The target was a LuxR family transcriptional regulator from Chitinophagaceae, possibly represented by only one of its domains; regulators of this family typically bind DNA through a helix-turn-helix. The binder was an antibody Fv, a heavy-chain and a light-chain variable domain, with residues numbered sequentially along each chain rather than by an antibody scheme. All structures and outcomes described here were computed by a structure prediction model, and none has been confirmed by experiment.

Target sequence: MQTTATNRIETSLSSLSPREVEILYWIAEGKGSKEIAATLHLSVHTVQKHTKNIYRKLDVHNKIEALNKTKWLIASLYRNRN

Starting design: VH: EVQLVESGGGLVQPGGSLRLSCAASGFTSNDNNMNWVRQAPGKGLEWVANIFSPESLTYYVDSVRGRFTISRDNAKNSLYLQMNSLRAEDTAVYYCARLQFYDDSDDDSESIYWGQGTLVTVSS VL: DIQMTQSPSTLSASVGDRVTITCRASQSVRNSLAWYQQKPRKAPKLLIYKASSLESGVPSRFSGSGSGTEFTLTISSLQPDDFATYYCQQSRFVPWTFGGGTKVEIK

Backbone model:
Amino acid sequence: MQTTATNRIETSLSSLSPREVEILYWIAEGKGSKEIAATLHLSVHTVQKHTKNIYRKLDVHNKIEALNKTKWLIASLYRNRN
Amino acid sequence: EVQLVESGGGLVQPGGSLRLSCAASGFTSNDNNMNWVRQAPGKGLEWVANIFSPESLTYYVDSVRGRFTISRDNAKNSLYLQMNSLRAEDTAVYYCARLQFYDDSDDDSESIYWGQGTLVTVSS
Amino acid sequence: DIQMTQSPSTLSASVGDRVTITCRASQSVRNSLAWYQQKPRKAPKLLIYKASSLESGVPSRFSGSGSGTEFTLTISSLQPDDFATYYCQQSRFVPWTFGGGTKVEIK
């Protein structure tokens, strides 16, 4: 359990900015860049910038990999860790 | 003009409960980060809890996890902190704080707006 | 968690002195760094945001510099109203963290 998903999740999410966490949440909810931009009142370019940074920080290469990690990570967050 | 006003502080015995409220006004969006930050007498500032626009996305400092619950009502622009099983070390002024993003460009940053605080005293 | 190391913890100075307070982050927070002034029994007052941007209504004798991991708050000529405790705070990473504070006292 020491090297469990909870520990990895906390380390991974502790490297994301508050805005990146928020965008990650919406990616996990299945929104595309245009929908996220409309939701957060940002340009699509800004959302894509944050998404690229999120992928780099999570060490993933595409949306499907991010969605897999994102659903698991979000579930762990709701357990009141931090 | 933006404003944050806390209420609900008071004197409570150890093991007791208290609910803090923070009313926000003048903000035009619900896509913000709301926070509780506390300061014990003679000590520095300690972040306590955070809640994002998605109300289920919450974080807590370890010392309060399981005892405190942060929540928000986006329709009312209100933030809450339910504090249970209070201990003497929870004695502090509790501030409501809002994070404002400056990120509609390549240069990301944040600013925090503060309320005036509400005092919680946990003493026999 | 990002550690914010603030120095000095206490600083004695006279009116008119140039005061410099430093803050170091354990990893880069880019420009997501704020400086606050706090007087006894008062809420923290924002002075500097985005590392170097002066908040509206804050006297121009206050300035901030730095990016990444090292930041400085400077008061160019200390005034009587400036005797207070100063905090840096990073907001790039969750959880947000504060420096331990620098108490600026009259010499």

The starting design had no settled position on the target. Its loops could be named, but not the target residues they met. Each candidate below carried one or more edits to the best design so far.

The first candidate combined heavy-chain S56→G (CDR-H2) + D104→E (CDR-H3) with light-chain R92→W (CDR-L3). No contacts could be assigned to the old residues. This form of the binder was predicted to grip the target less tightly, and the edits were dropped. The new residues had no reliable placement either, so the contacts offered no explanation.

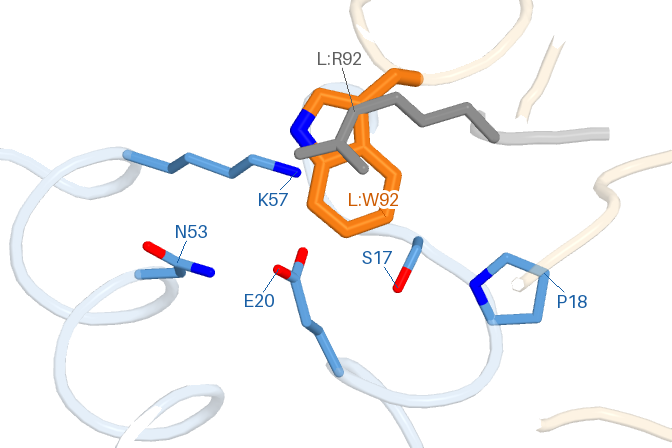
Light-chain R92→W, with the old side chain in gray, the new one in orange and target residues S17, P18, E20, N53 and K57 in blue. Throughout, dashed lines are the polar contacts of just the one model drawn; a bond that most other predictions lack is treated as absent in the text.

Next came heavy-chain N33→H (CDR-H1) + S56→G + L57→G (both CDR-H2), again with no known contacts beforehand. Following these edits, the modelled complex showed impaired binding, and the starting design was kept. No settled pose emerged. Glycine has no side chain with which to make contacts, which may have counted against two of the edits.

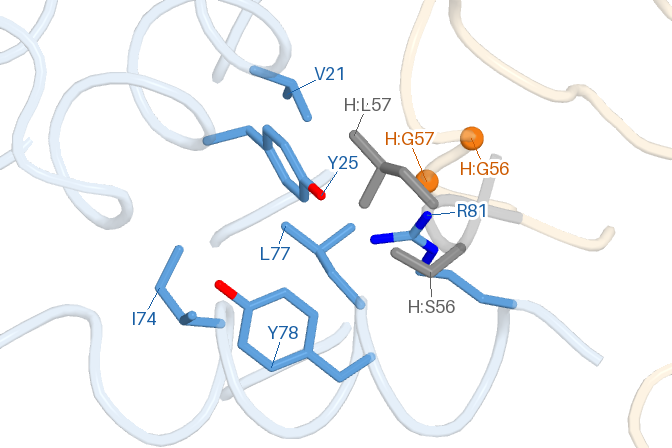
Heavy-chain S56→G and L57→G, shown with target residues V21, Y25, I74, L77, Y78 and R81.

Three CDR-H2 edits followed: heavy-chain S53→L + L57→V + Y59→R. The old residues still had no dependable contacts. The candidate's predicted binding was likely worse than that of the best design so far, and it was set aside. The pose remained unsettled, leaving the result unexplained.

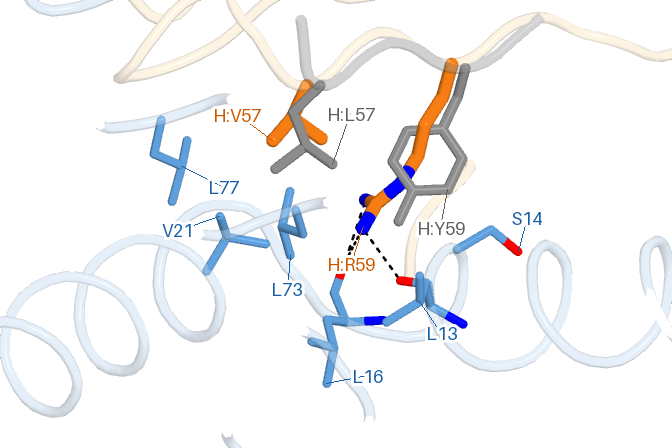
Heavy-chain L57→V and Y59→R, with the old binder laid onto the new pose near target residues L13, S14, L16, V21, L73 and L77.

Heavy-chain S56→T (CDR-H2) + D103→E (CDR-H3) were smaller changes, each keeping the character of the side chain while slightly enlarging it. Neither old residue had a defined partner. The predicted affinity trailed that of the best design so far, which stayed unchanged. With no reliable contacts before or after, no cause could be assigned.

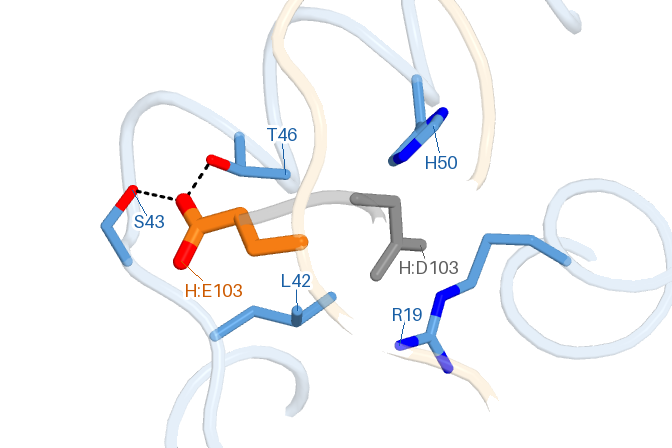
Heavy-chain D103→E, shown with target residues R19, L42, S43, T46 and H50.

The next candidate carried heavy-chain Y59→H (CDR-H2) + D104→I + S105→G (both CDR-H3), once more without known starting contacts. With these edits introduced, the complex was predicted to be weaker, and they were not kept. The new side chains had no settled placement, so this result too went unexplained.

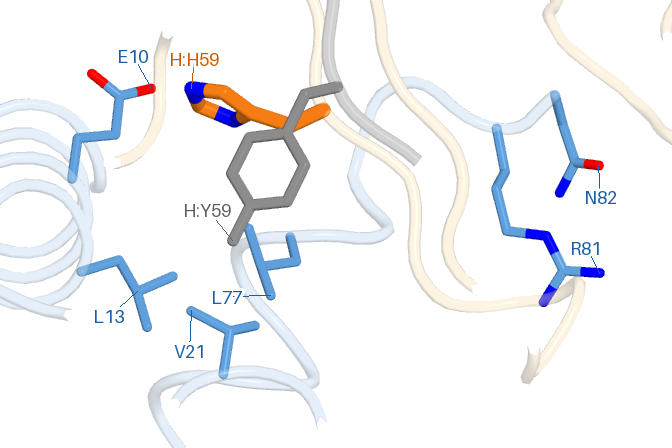
Heavy-chain Y59→H, shown with target residues E10, L13, V21, L77, R81 and N82.

Heavy-chain F101→Y (CDR-H3) was then combined with light-chain R92→E + P95→E (both CDR-L3). The old residues had no assignable contacts. This form was predicted to grip the target more tightly, and all three edits were carried forward. A pose could now be read: heavy-chain Y101 lay against target R19 and hydrogen-bonded to its backbone, while light-chain E92 formed a salt bridge with target K57. Light-chain E95 had no steady contact. The new negative charge opposite K57 probably helped, though the edits were not tested separately.

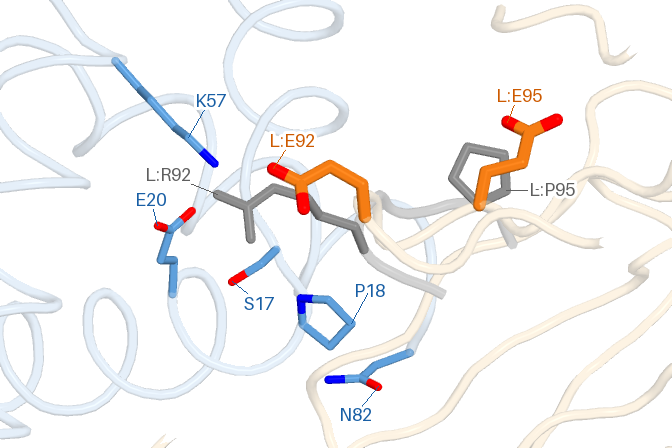
Light-chain R92→E and P95→E, shown with target residues S17, P18, E20, K57 and N82.

From this design, heavy-chain N33→I (CDR-H1) + P54→L (CDR-H2) + D107→S (CDR-H3) were tried. N33 had only brushed target P18, P54 had rested against target Y25 and W26, and D107 had formed a salt bridge with target K49. Following these edits, the predicted complex showed severely impaired binding, and the previous design was retained. The pose dissolved. Serine's lack of charge, which left K49 without its partner, may have contributed.

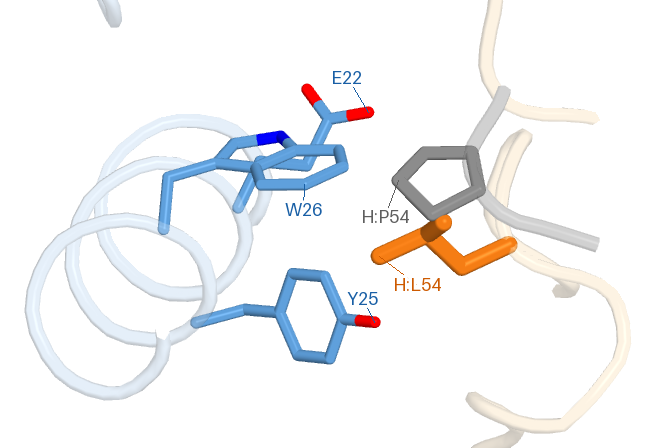
Heavy-chain P54→L, shown with target residues E22, Y25 and W26.

Heavy-chain F52→L + L57→V (both CDR-H2) were joined by light-chain S91→Y (CDR-L3). F52 had lain against target P18, V21 and E22, and L57 against V21 and Y25; S91 had made only marginal contact with P18. Predicted binding was likely worse than that of the best design so far, which stood. No reliable pose remained. Both heavy-chain edits gave up side-chain bulk, a plausible cost at a packed surface.

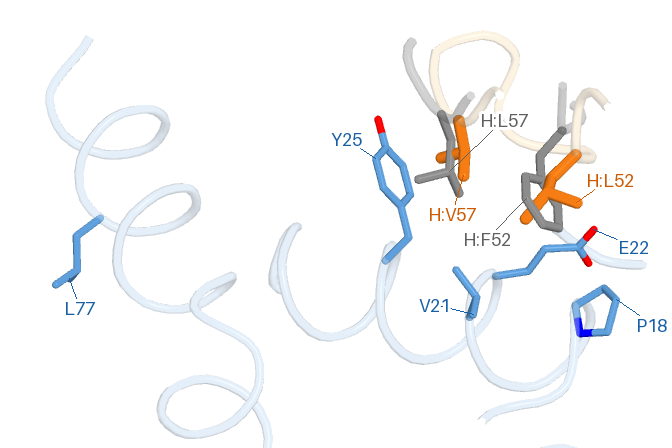
Heavy-chain F52→L and L57→V, shown with target residues P18, V21, E22, Y25 and L77.

The next pair was heavy-chain N33→F (CDR-H1) + D108→E (CDR-H3). N33 had scarcely met target P18, and D108 had no steady partner. The predicted affinity exceeded that of the best design so far, and both edits were carried forward. F33 now packed against P18. E108 lay against target R19 and L42, formed a salt bridge with R19 and hydrogen-bonded to H50. Elsewhere, heavy-chain R65 met target R8 and light-chain V94 met I9. The longer acidic side chain may have reached partners that aspartate had not.

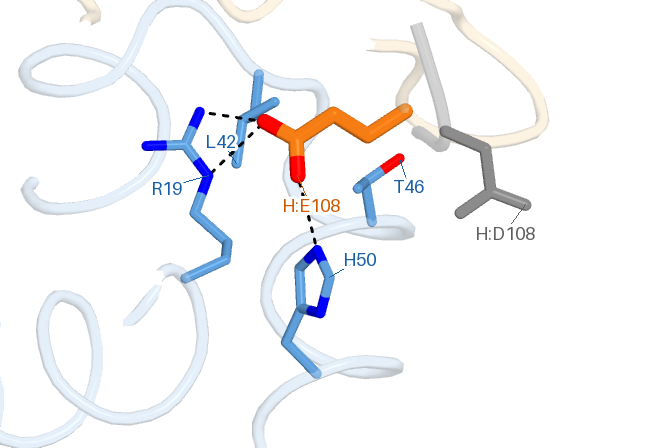
Heavy-chain D108→E, shown with target residues R19, L42, T46 and H50.

Heavy-chain Y101→D (CDR-H3) was paired with light-chain F93→I (CDR-L3). Y101 had packed on target R19 and hydrogen-bonded to its backbone, while F93 had packed on S15. With both edits introduced, the complex was predicted to be far weaker, and neither was kept. The pose was lost. Each edit removed an aromatic ring from the interface, which may account for some of the damage.

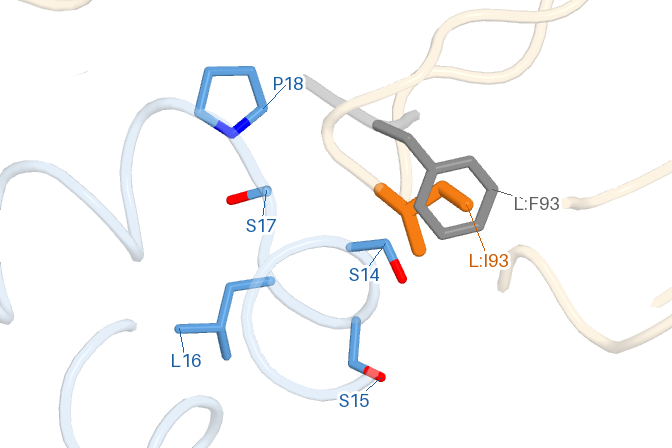
Light-chain F93→I, shown with target residues S14, S15, L16, S17 and P18.

Heavy-chain D31→N (CDR-H1) + S109→T (CDR-H3) came next. D31 had formed a salt bridge with target R19 but sat near the like charge of E22; S109 had no steady contact. This form was predicted to grip the target less tightly, so the best design so far stood. N31 hydrogen-bonded to R19 and to the backbone of L40, while T109 remained without a partner. Light-chain R30 now lay near target K57, and this meeting of like charges may have been unfavorable.

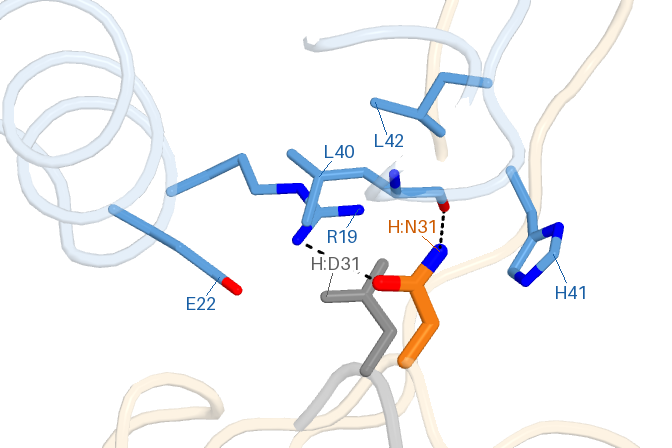
Heavy-chain D31→N, shown with target residues R19, E22, L40, H41 and L42.

At two of the same positions, heavy-chain D31→G + Y101→L were tested together. D31 still had its salt bridge with target R19 and its repulsive neighbor E22; Y101 still packed on R19 and hydrogen-bonded to its backbone. Following the edits, the modelled complex showed impaired binding, and they were discarded. G31 had no steady contact, and L101 kept the packing but not the hydrogen bond. Leucine has no hydroxyl group to replace tyrosine's, a likely part of the loss.

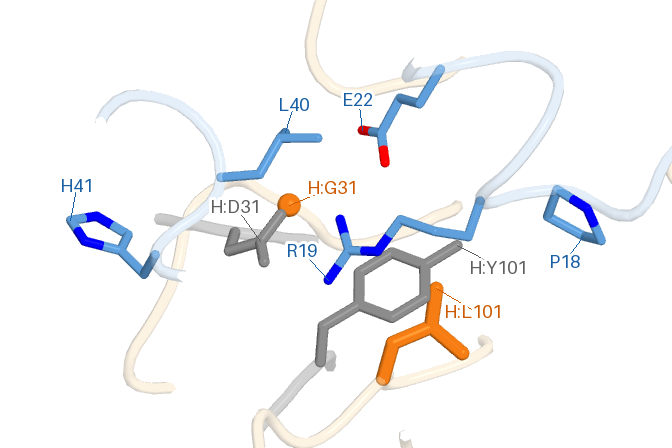
Heavy-chain D31→G and Y101→L, shown with target residues P18, R19, E22, L40 and H41.

Heavy-chain F33→V (CDR-H1) was combined with light-chain S91→D + F93→Y (both CDR-L3). F33 had packed on target P18, S91 had only grazed it, and F93 had packed on S15. Predicted binding was likely worse than that of the best design so far, which was retained. V33 lost its steady contact, D91 still only grazed P18, and Y93 covered both S14 and S15. Heavy-chain D62 also lost its salt bridge with target R8. Valine's smaller size may explain the loss at P18.

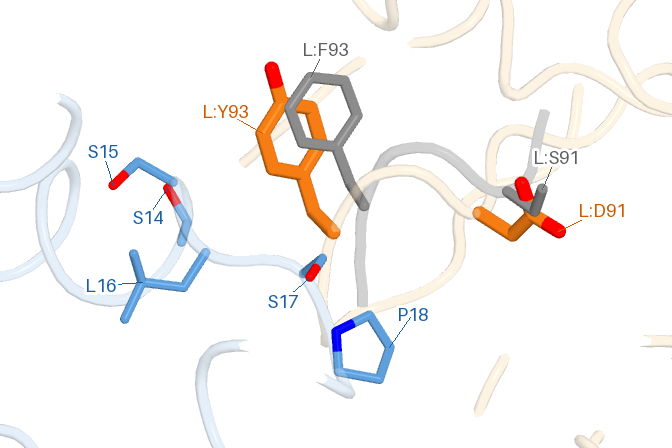
Light-chain S91→D and F93→Y, shown with target residues S14, S15, L16, S17 and P18.

Heavy-chain D31→N then returned in new company, with light-chain R30→Y (CDR-L1) + F93→Y (CDR-L3). D31 had its mixed position between target R19 and E22, R30 had no steady contact, and F93 packed on S15. The predicted affinity exceeded that of the best design so far, and the three edits were carried forward. N31 hydrogen-bonded to R19 and to the backbone of L40, Y93 stayed on S15, and Y30 touched nothing steadily. Light-chain V94 gained contact with P18, and E95 a salt bridge with R8. Since N31 had made the same bonds in a weaker candidate, D31→N alone could not be credited.

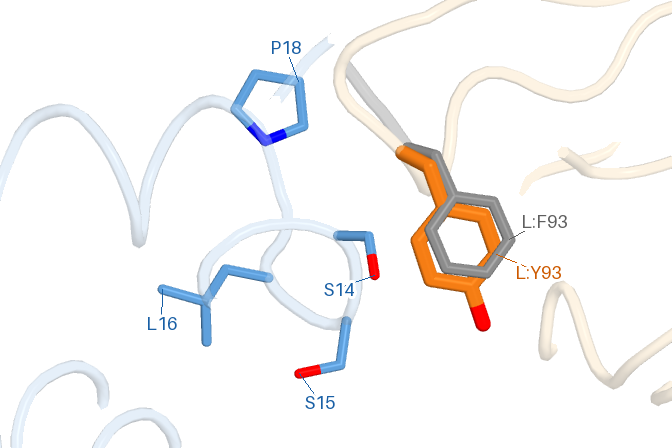
Light-chain F93→Y, shown with target residues S14, S15, L16 and P18.

Heavy-chain F33→I (CDR-H1) + S56→I (CDR-H2) + E108→N (CDR-H3) followed. F33 had packed on target P18 and S56 had barely met Y25, while E108 had lain against R19 and L42, with a salt bridge to R19 and a hydrogen bond to H50. With these edits introduced, the complex was predicted to be weaker, and they were dropped. I33 only skimmed P18, although I56 packed on Y25. N108 hydrogen-bonded to R19 and to the backbone of H41, but, being neutral, it could not restore the salt bridge. Heavy-chain D107 also lost its salt bridge with K49.

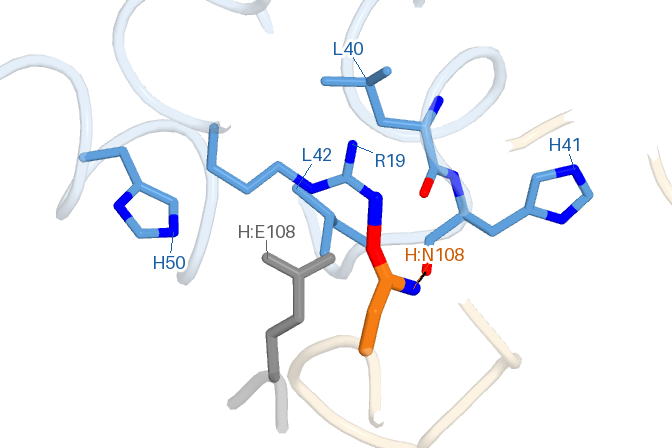
Heavy-chain E108→N, shown with target residues R19, L40, H41, L42 and H50.

Heavy-chain L57→Y (CDR-H2) + D107→V + E108→I (both CDR-H3) came next. L57 had packed on target Y25 and W72. D107 had formed a salt bridge with K49 and a hydrogen bond from its backbone to T46, and E108 had kept its contacts with R19, L42 and H50. This form was predicted to grip the target far less tightly, and the previous design stood. No settled pose survived. Two acidic residues facing basic partners had become uncharged, a probable contributor.

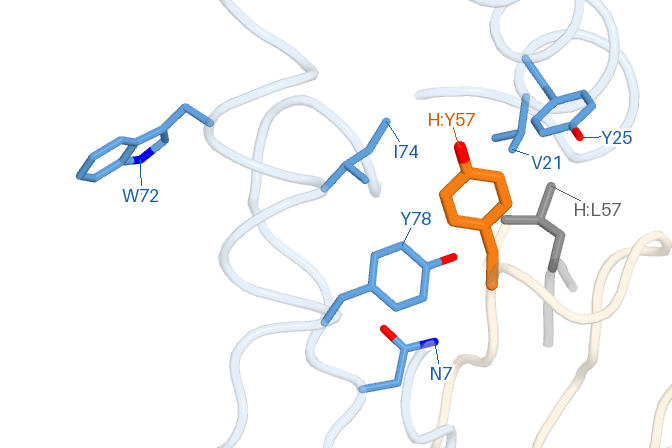
Heavy-chain L57→Y, shown with target residues N7, V21, Y25, W72, I74 and Y78.

Heavy-chain S53→Y (CDR-H2) + Y101→L + E108→S (both CDR-H3) were then combined. S53 had touched target E22 only lightly, Y101 had packed on R19, and E108 had held R19, L42 and H50. Following these edits, the predicted complex showed severely impaired binding, and none was kept. The pose was lost again. Serine, short and neutral, could not have replaced glutamate's salt bridge with R19.

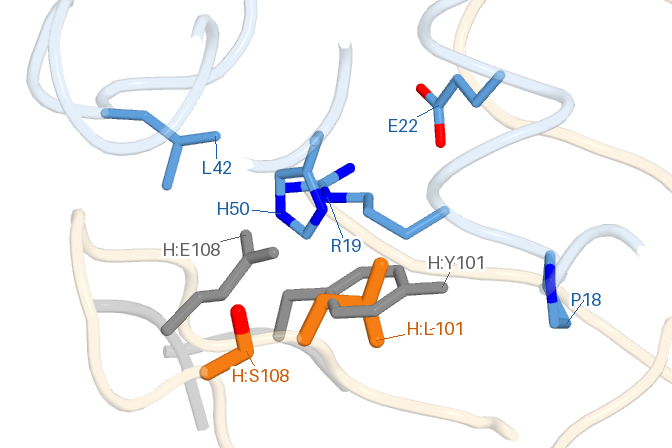
Heavy-chain Y101→L and E108→S, with the variant laid onto the earlier design's pose near target residues P18, R19, E22, L42 and H50.

The best design overall was therefore the one that joined heavy-chain D31→N with light-chain R30→Y + F93→Y, on top of the edits already carried forward. Its predicted binding was far better than that of the starting design, and its modelled interface was moderately confident.

Final design: VH: EVQLVESGGGLVQPGGSLRLSCAASGFTSNNNFMNWVRQAPGKGLEWVANIFSPESLTYYVDSVRGRFTISRDNAKNSLYLQMNSLRAEDTAVYYCARLQYYDDSDDESESIYWGQGTLVTVSS VL: DIQMTQSPSTLSASVGDRVTITCRASQSVYNSLAWYQQKPRKAPKLLIYKASSLESGVPSRFSGSGSGTEFTLTISSLQPDDFATYYCQQSEYVEWTFGGGTKVEIK

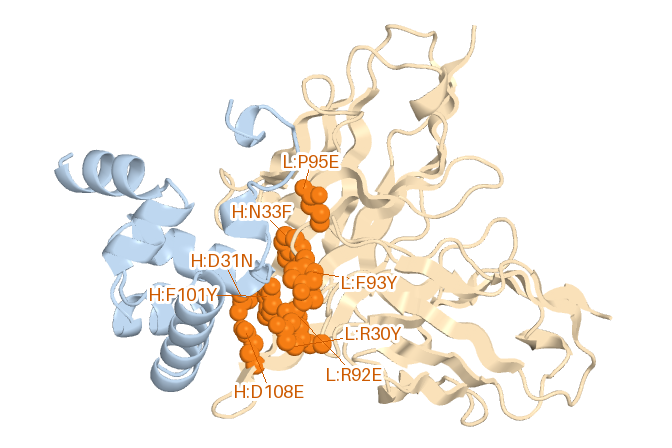
The whole final complex, with the target in pale blue, the binder in pale orange and the side chains that differ from the start as orange spheres.

Taken together, the predictions favored a binder that set acidic side chains against the target's basic residues: heavy-chain E108 at R19, D107 at K49 and D62 at R8, and light-chain E92 at K57 and E95 at R8. Every neutral replacement of E108 or D107 appeared in a weaker candidate, though always with other edits. Between these charges, the target's P18, V21, Y25, W26 and W72 called for snug, mostly nonpolar side chains. Heavy-chain F33, F52, P54 and L57 filled that role, and the smaller or reshaped replacements tried there all came in weaker combinations. An aromatic residue was favored at heavy-chain 101, beside R19, and at light-chain 93, beside S15, where tyrosine nevertheless appeared in both a weaker and a stronger candidate. Heavy-chain N31 had the same mixed history. The predictions advised against glycine in the contacting loops, against neutral residues opposite R19 and K49, and, more tentatively, against a positive charge near K57. Because nearly every lesson came from edits made together, each would need testing alone before being relied upon.